# Substitutions in a nanobody against an Rrf2 family regulator

The target was an Rrf2 family transcriptional regulator from Gammaproteobacteria.

Target sequence: MQIAKSTDYALRVLIYAFSKQRELVTQQEIADFFDISREHLRKIVHELAKGGFLVTRRGKNGGIALARHASEINVAEVVMLFETKAALIDCDGMACVLSSNCRLRSVFNEADRSFMQTLAKYSLADIVNDSTQRLIFA

Starting nanobody, numbered sequentially along the chain: EVQLVESGGGLVQAGGSLRLFCAASGFTFSDFFTAWLRQAPGKRREWVALISRSGLAVYADSVKDRFTISRDNAKNTVSLQMNSLKPEDTAIYFCARRGSGSPALWGQGTQVTVSS

A model of the two together, with the target as the first chain:
Amino acid sequence: MQIAKSTDYALRVLIYAFSKQRELVTQQEIADFFDISREHLRKIVHELAKGGFLVTRRGKNGGIALARHASEINVAEVVMLFETKAALIDCDGMACVLSSNCRLRSVFNEADRSFMQTLAKYSLADIVNDSTQRLIFA
Amino acid sequence: EVQLVESGGGLVQAGGSLRLFCAASGFTFSDFFTAWLRQAPGKRREWVALISRSGLAVYADSVKDRFTISRDNAKNTVSLQMNSLKPEDTAIYFCARRGSGSPALWGQGTQVTVSS
């Protein structure tokens, strides 16, 4: 199982912004560091700003910074921001004839809940370490 | 015209229960993930519970097994059932909508006070 590219990139953007500890970082330097297309990165930054995770400043001296303290940014919140509504198993589309309560959907819902509940234990501050900061700082 | 209104706060004795509600106008809750957050005096705002677009609920460790977030799509409301309340649950509780393509939206908050 693999998370969506937008979710992956969103977490990378937040890690980068936190690790630099500058007032502002540019989208260009983030795009260069992670080898992300400028178009895709622009969409990610837009969604994070609308979600209240980033602040942006326009102009030639503009950039982005965290909107909240890194300890207040929950990993599960970020993942849910970019979540699609699609279920892991679509019993409505597949006519779930195996049980009246759709046991297969129940099993996958349990797994999904465990995945998200695990992520909910961690903040952005919890997942960034000194090695990550040194790599970005350089 | 897009609004969130929290209700259901109040004073309750330790061990008691409260149910908070978040009513939406101008949008459909099932299109967004929704969070309950709280802020106690002199403390940082903390998340309490999240409910995804698909209805998946997750909780902070401090409230797990005592609080239940749920969404009623027919009434277009999100609620937080709070059981076995403790004095440390005293806070202003906020409902927040978040989702792709839309600005984050916050309610004004509702006070919950748990007496010992």
């Amino acid at each position: 199982m693999q998370i969506a590219k937008s979710t992956d990139y969103a977490l990378r953007v937040l890690i980068y912004a936190f690790s630099k500890q500058r007032e502002l970082v540019t989208q260009q330097e983030i795009a260069d560091f992670f080898d992300i297309s400028r178009e895709h990165l622009r969409k990610i930054v837009h969604e994070l700003a609308k979600g209240g995770f980033l602040v942006t400043r326009r102009g030639k001296n503009g950039g982005i910074a965290l909107a909240r303290h890194a300890s207040e940014i929950n990993v599960a919140e970020v993942v849910m921001l970019f979540e699609t509504k699609a279920a892991l198993i679509d019993c409505d589309g597949m006519a779930c004839v195996l049980s009246s309560n759709c046991r297969l959907r129940s099993v996958f819902n349990e797994a999904d809940r465990s995945f998200m509940q695990t992520l909910a234990k961690y903040s952005l501050a919890d997942i960034v370490n000194d090695s990550t900061q040194r790599l970005i700082f350089a | 015209e897009v609004q969130l209104v929290e209700s259901g706060g109040g004073l309750v004795q330790a061990g008691g229960s409260l149910r908070l509600f978040c009513a939406a106008s101008g949008f459909t809750f099932s299109d967004f993930f929704t969070a309950w957050l709280r802020q106690a005096p002199g403390k940082r705002r903390e998340w309490v519970a999240l409910i995804s677009r698909s209805g998946l609920a997750v909780y902070a460790d401090s409230v797990k097994d005592r609080f239940t977030i749920s969404r009623d799509n027919a009434k277009n409301t999100v609620s937080l059932q709070m059981n076995s309340l403790k004095p440390e649950d005293t806070a202003i509780y906020f409902c927040a909508r978040r989702g792709s393509g839309s600005p984050a939206l916050w309610g004004q908050g509702t006070q919950v006070t748990v007496s010992s």

All structures and changes in binding described here were computed predictions, not measurements.

## Step 1: p.Phe33Glu + p.Leu50Glu + p.Val58Phe + p.Ser102Leu

These four substitutions, spread over the nanobody's three CDR loops, were predicted to impair binding. Two replaced hydrophobic side chains with acids, and two added hydrophobic bulk. Neither the starting design nor the variant could be placed reliably on the target, so no contact explained the loss. The starting design remained the running best.

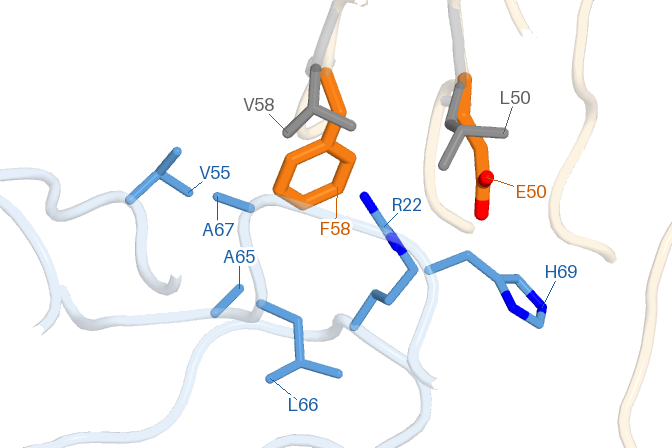
The sites of p.Val58Phe and p.Leu50Glu near target Arg22, Val55, Leu66 and His69, with the old binder laid onto the new pose, old side chains in gray, new ones in orange and target residues in blue. Throughout, dashed lines are the polar contacts of just the one model drawn; the text goes by what most predictions agree on, which may be fewer bonds.

## Step 2: p.Arg53His + p.Ser102Asp

The predicted effect of this pair, in CDR2 and CDR3 respectively, was negative. Both substitutions made the binder's charge less positive, but its position on the target was still too uncertain to say whether that mattered. Neither was kept.

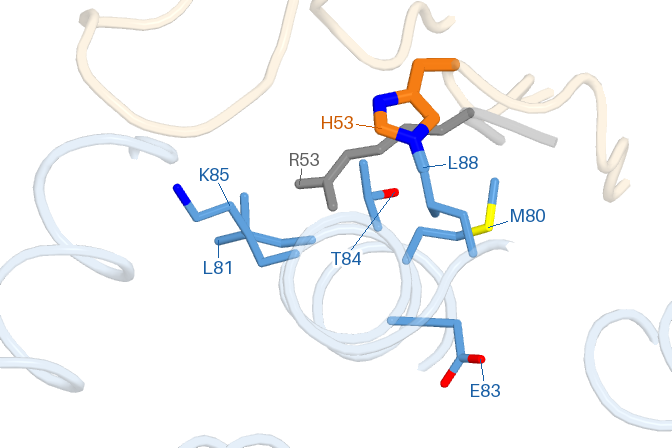
The p.Arg53His site with target Met80, Leu81, Glu83, Thr84, Lys85 and Leu88.

## Step 3: p.Ser52Phe + p.Tyr59Thr

Predicted affinity fell with these two CDR2 substitutions, and they were dropped. The binder gained an aromatic ring at one position and lost one at another. With the binding mode unresolved, their effects could not be separated.

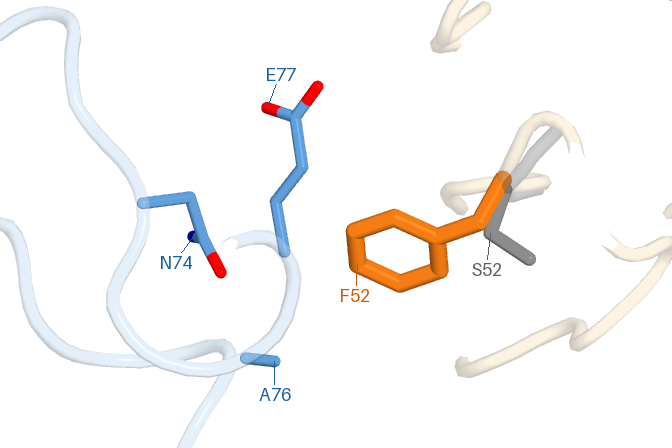
The p.Ser52Phe site near target Asn74, Ala76 and Glu77, with the old binder laid onto the new pose.

## Step 4: p.Ser52Tyr

On its own, p.Ser52Tyr was predicted to impair binding and was discarded. Both variants with an aromatic ring at binder position 52 had now lost ground. This suggested that a large ring was unwelcome there, although no dependable structure showed why.

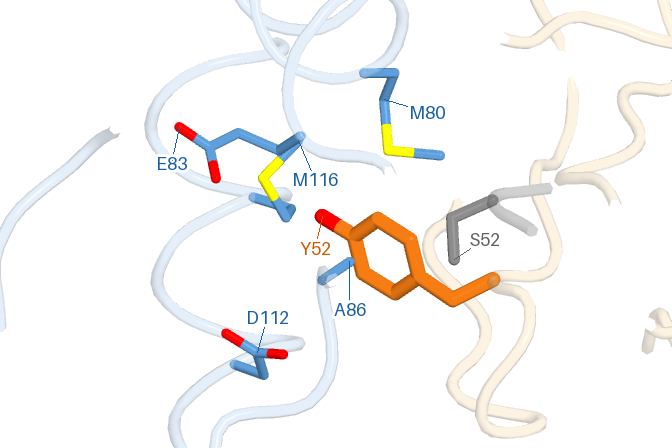
The p.Ser52Tyr site with target Met80, Glu83, Ala86, Asp112 and Met116.

## Step 5: p.Ser54Thr

Predicted affinity was essentially unchanged by p.Ser54Thr, which added a methyl group in CDR2 while retaining the hydroxyl. The binder still had no well-defined placement, and the running best stayed the same.

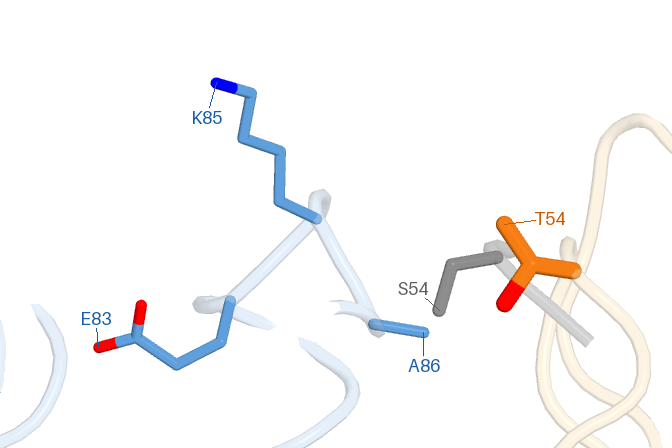
The p.Ser54Thr site with target Glu83, Lys85 and Ala86.

## Step 6: p.Ser100Ile

With p.Ser100Ile in CDR3, predicted affinity rose. For the first time the binder settled into a credible position, with Ile100 against target Glu47, Leu81 and Phe82. A branched hydrocarbon side chain can cover exposed leucine and phenylalanine in a way that small, polar serine cannot, so it probably gave the loop a hydrophobic anchor. This variant became the running best.

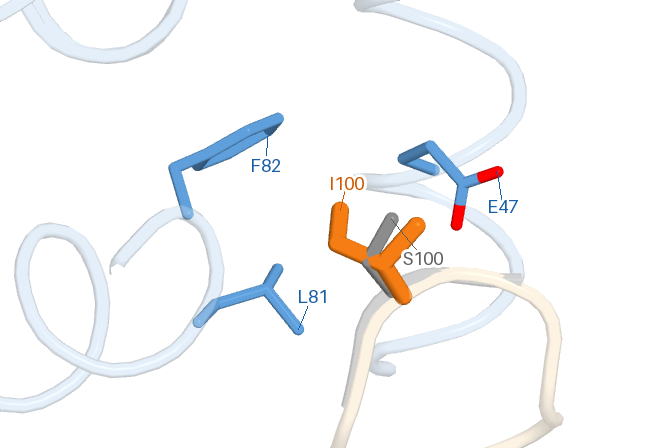
The p.Ser100Ile site with target Glu47, Leu81 and Phe82.

## Step 7: p.Arg98Tyr

Another CDR3 substitution, p.Arg98Tyr, was predicted to improve binding and was carried forward. Binder Arg98 had formed a salt bridge with target Glu77, donated a hydrogen bond to the backbone of Gly51, and rested against Gly51 and Phe53. However, it had also lain close to the positive charge of target Arg68.

In this model, Tyr98 retained only the packing against Gly51. The gain may have come from relieving charge repulsion, or from the lower cost of shielding a neutral side chain from water. Either way, the salt bridge was dispensable.

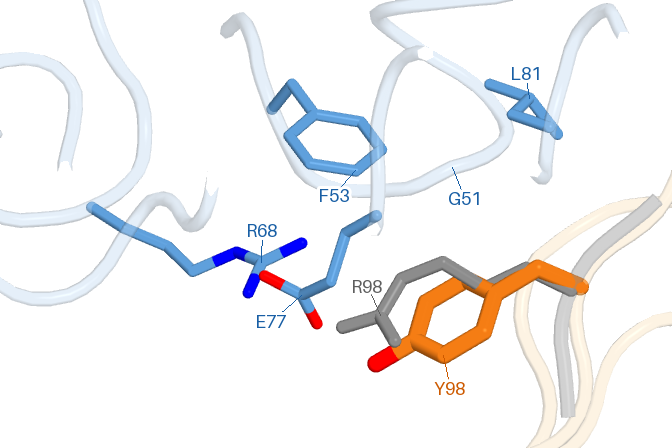
The p.Arg98Tyr site with target Gly51, Phe53, Arg68, Glu77 and Leu81.

## Step 8: p.Leu56Met + p.Pro103Asn

Together these substitutions had a positive predicted effect, and both entered the running best. In CDR2, Met56 lay against target Asp112, Arg113 and Met116, as leucine had. In CDR3, Asn103 only grazed target Lys50, like the proline before it. Methionine's flexibility might have allowed a closer fit, or removing proline might have relaxed the loop, but the unchanged contacts did not single out either.

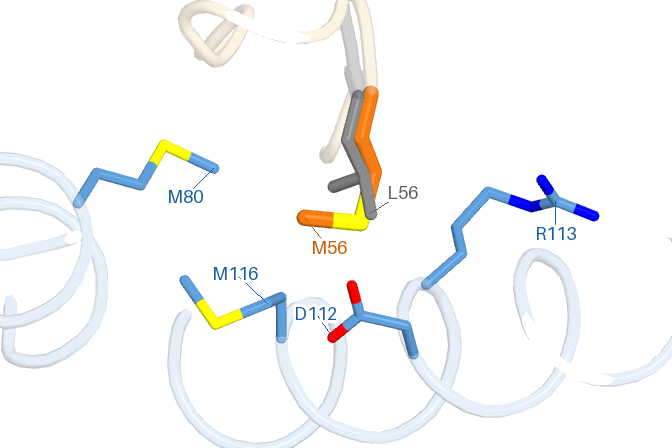
The p.Leu56Met site with target Met80, Asp112, Arg113 and Met116.

## Step 9: p.Gly99Arg + p.Ser102Thr

This CDR3 pair made no appreciable difference to predicted binding and was not adopted. Binder Gly99 had brushed target Glu47 and Leu81, whereas Arg99, despite its length, only skimmed Leu81. Binder residue 102 stayed at the fringe of target Lys50. Elsewhere, binder Val58 lost contact with target Met80. Neither new side chain appeared to find a real partner.

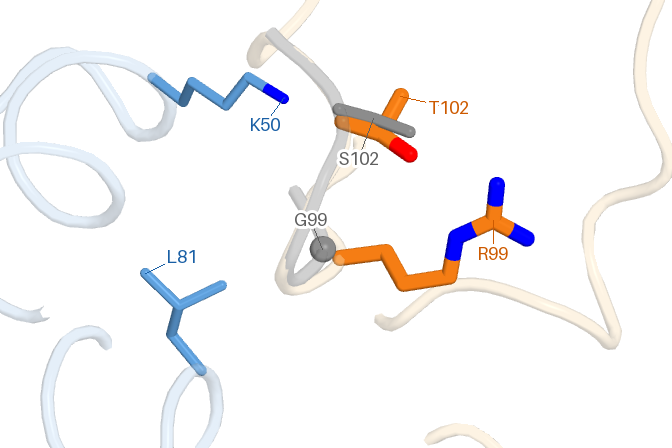
The p.Gly99Arg and p.Ser102Thr sites with target Lys50 and Leu81.

## Step 10: p.Ser54Asn

The predicted effect of p.Ser54Asn was neutral, leaving the running best as it was. Binder Asn54 preserved serine's contact with target Ala86 and added a hydrogen bond to that residue's backbone. Such a bond can simply replace one made to water, which may be why it brought no evident benefit.

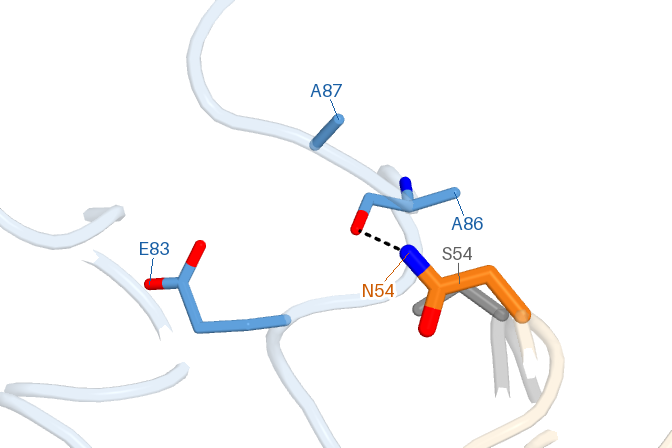
The p.Ser54Asn site with target Glu83, Ala86 and Ala87.

## Step 11: p.Phe33Met + p.Ser54Asn + p.Ser102Thr + p.Ala104Val

Predicted affinity rose with this combination, and all four substitutions were retained. In CDR1, Met33 took over phenylalanine's contacts with target Glu77, Met80 and Leu81. In CDR3, Val104 preserved alanine's main-chain hydrogen bond to target Lys50 and its contact with Gly51. Binder Asn54 and Thr102 made only glancing contact with target Ala86 and Lys50, respectively.

The framework contacts also shifted. Binder Leu37 and Arg45 replaced Arg44 against target Glu72, bringing Arg45 near the like charge of target Arg68, while binder Leu50 drew away from target Ala76 and Glu77. The substitutions at 54 and 102 had featured in neutral steps, which made Met33 and Val104 the likelier contributors, perhaps through a better hydrophobic fit. Neither was tested alone.

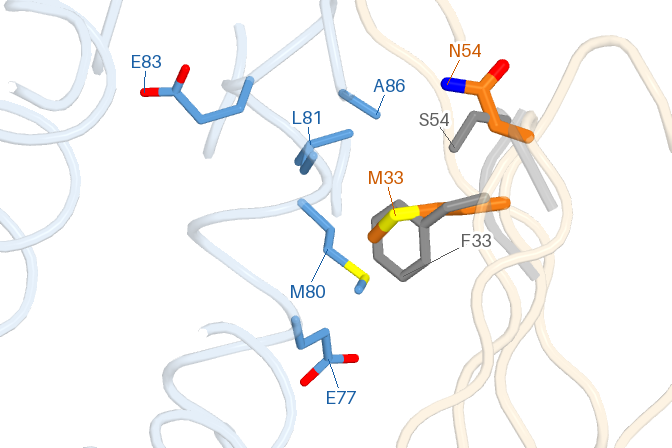
The p.Phe33Met and p.Ser54Asn sites with target Glu77, Met80, Leu81, Glu83 and Ala86.

## Step 12: p.Arg53Trp + p.Ala57Val

These CDR2 substitutions were predicted to impair binding and were set aside. Binder Arg53 had scarcely reached target Thr84, while Trp53 lay against Thr84 and Lys85 and hydrogen-bonded to the Thr84 backbone. Binder Val57 kept alanine's faint contact with target Gln117 but lost that with Arg113.

Meanwhile, the contact changes at binder Leu37, Arg44, Arg45 and Leu50 from the previous step were reversed. The added bulk may have nudged the nanobody into a less favorable seating, outweighing the tryptophan's local gains.

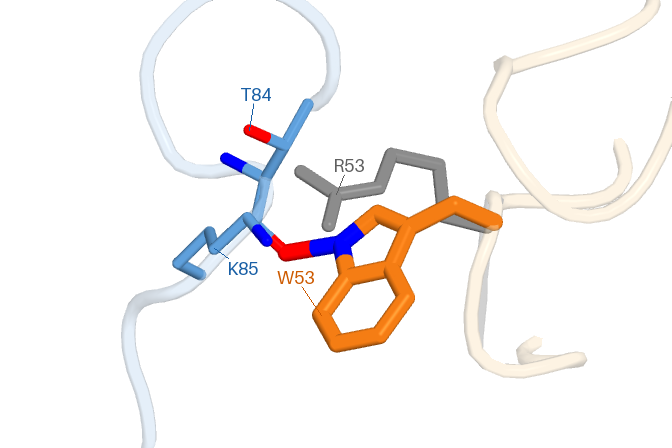
The p.Arg53Trp site with target Thr84 and Lys85.

## Step 13: p.Met56Gly + p.Tyr59Phe + p.Thr102Leu + p.Asn103His

Predicted affinity fell sharply with this set, which was rejected, and the binder no longer had a reliable placement. Binder Met56 had covered target Met80, Asp112, Arg113 and Met116. Glycine removed that side chain entirely, making it the most plausible cause, though not an isolated one. Binder Tyr59 had bonded to target Gln117 through its backbone, which phenylalanine could in principle also do, and binder residues 102 and 103 had been only marginally in contact with target Lys50.

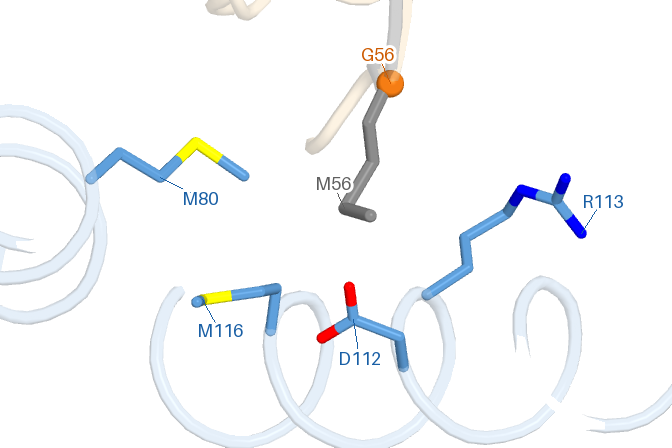
The p.Met56Gly site with target Met80, Asp112, Arg113 and Met116, with the variant laid onto the earlier design's pose.

## Step 14: p.Ser52Asn + p.Gly99Arg

The predicted effect of this pair was positive, and it became part of the running best. Binder Ser52 had just reached target Met80, whereas Asn52 sat firmly against it. Binder Arg99, like glycine, only brushed target Leu81. Binder Trp47 and Leu50 also gained contact with target Glu77.

Since Arg99 had appeared in a neutral pair earlier, Asn52 was the likelier source of the gain, though it was not tested separately. A modest extension may have filled space beside target Met80 without the bulk of the aromatic rings tried before.

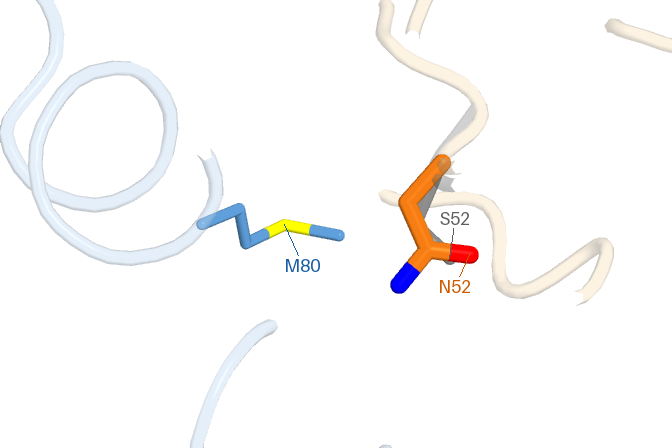
The p.Ser52Asn site with target Met80.

## Step 15: p.Leu50Tyr + p.Asn52Val + p.Tyr98Ser + p.Ile100Tyr

These four substitutions were predicted to impair binding severely and were not kept. The complex could no longer be modelled with any certainty. In the running best, binder Leu50 had contacted target Glu77 and Met80, and Asn52 had contacted Met80. Binder Tyr98 by then lay against target Phe53 and hydrogen-bonded to Glu77, while Ile100 covered target Glu47, Leu81 and Phe82.

Tyrosines at 50 and 100 may have crowded the interface, and serine at 98 probably could not reach the ring's former partners. The loss could not be assigned to any one substitution.

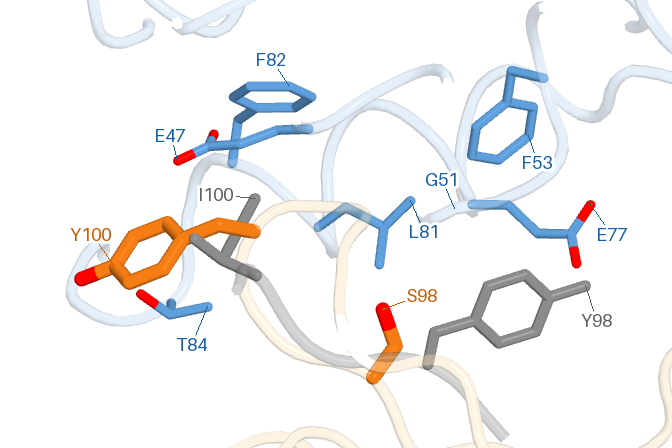
The p.Ile100Tyr and p.Tyr98Ser sites with target Glu47, Gly51, Phe53, Glu77, Leu81, Phe82 and Thr84.

## The resulting design

The best design overall came from step 14 and carried the substitutions of steps 6, 7, 8, 11 and 14. Its predicted binding was far better than that of the starting nanobody, and its interface was modelled with confidence.

Final sequence: EVQLVESGGGLVQAGGSLRLFCAASGFTFSDFMTAWLRQAPGKRREWVALINRNGMAVYADSVKDRFTISRDNAKNTVSLQMNSLKPEDTAIYFCARYRIGTNVLWGQGTQVTVSS

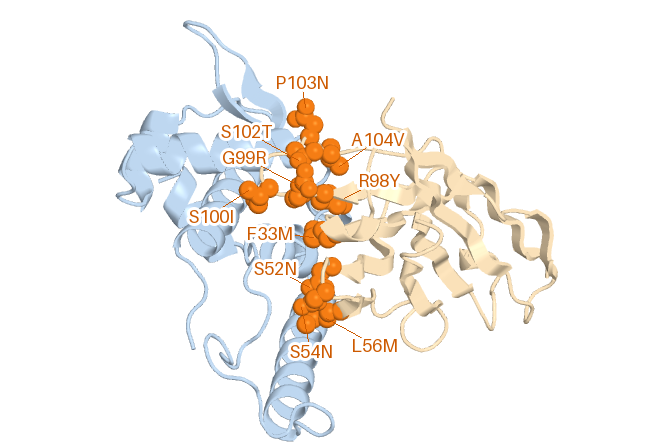
The whole final complex, with the target in pale blue, the binder in pale orange and side chains that differ from the start as orange spheres.

## What this target wants from a binder

The predictions favored hydrophobic coverage of target Met80, Leu81 and Phe82. The clearest evidence was for isoleucine at binder position 100, against Leu81 and Phe82. Binder Met33, Leu50, Met56 and Val58, together with the compact polar Asn52, gathered around target Met80, and Met56 and Val58 extended the coverage to the helix bearing target Met116. At binder position 98, near target Phe53, Arg68 and Glu77, neutral tyrosine was preferred to arginine.

Around this core, the modelled binder used backbone hydrogen bonds: Gly101 to target Glu47 and Lys50, Val104 to Lys50, and Tyr59 to Gln117. The framework contributed too, with binder Trp47 against target Asn74, Glu77 and Ala120, Arg44 hydrogen-bonded to target His69, and Arg45 in a salt bridge with target Glu72. Binder positions 54, 99, 102 and 103 were peripheral and showed no clear preference of their own.

The predictions argued against aromatic rings at binder position 52. On the weaker evidence of combined substitutions, they also disfavored stripping the side chains at 56 or 98, placing tyrosine at 50 or 100, and adding bulk at 53 and 57. An extra hydrogen bond at the rim was not enough to raise predicted affinity, and the better designs were generally those that established or preserved the hydrophobic core.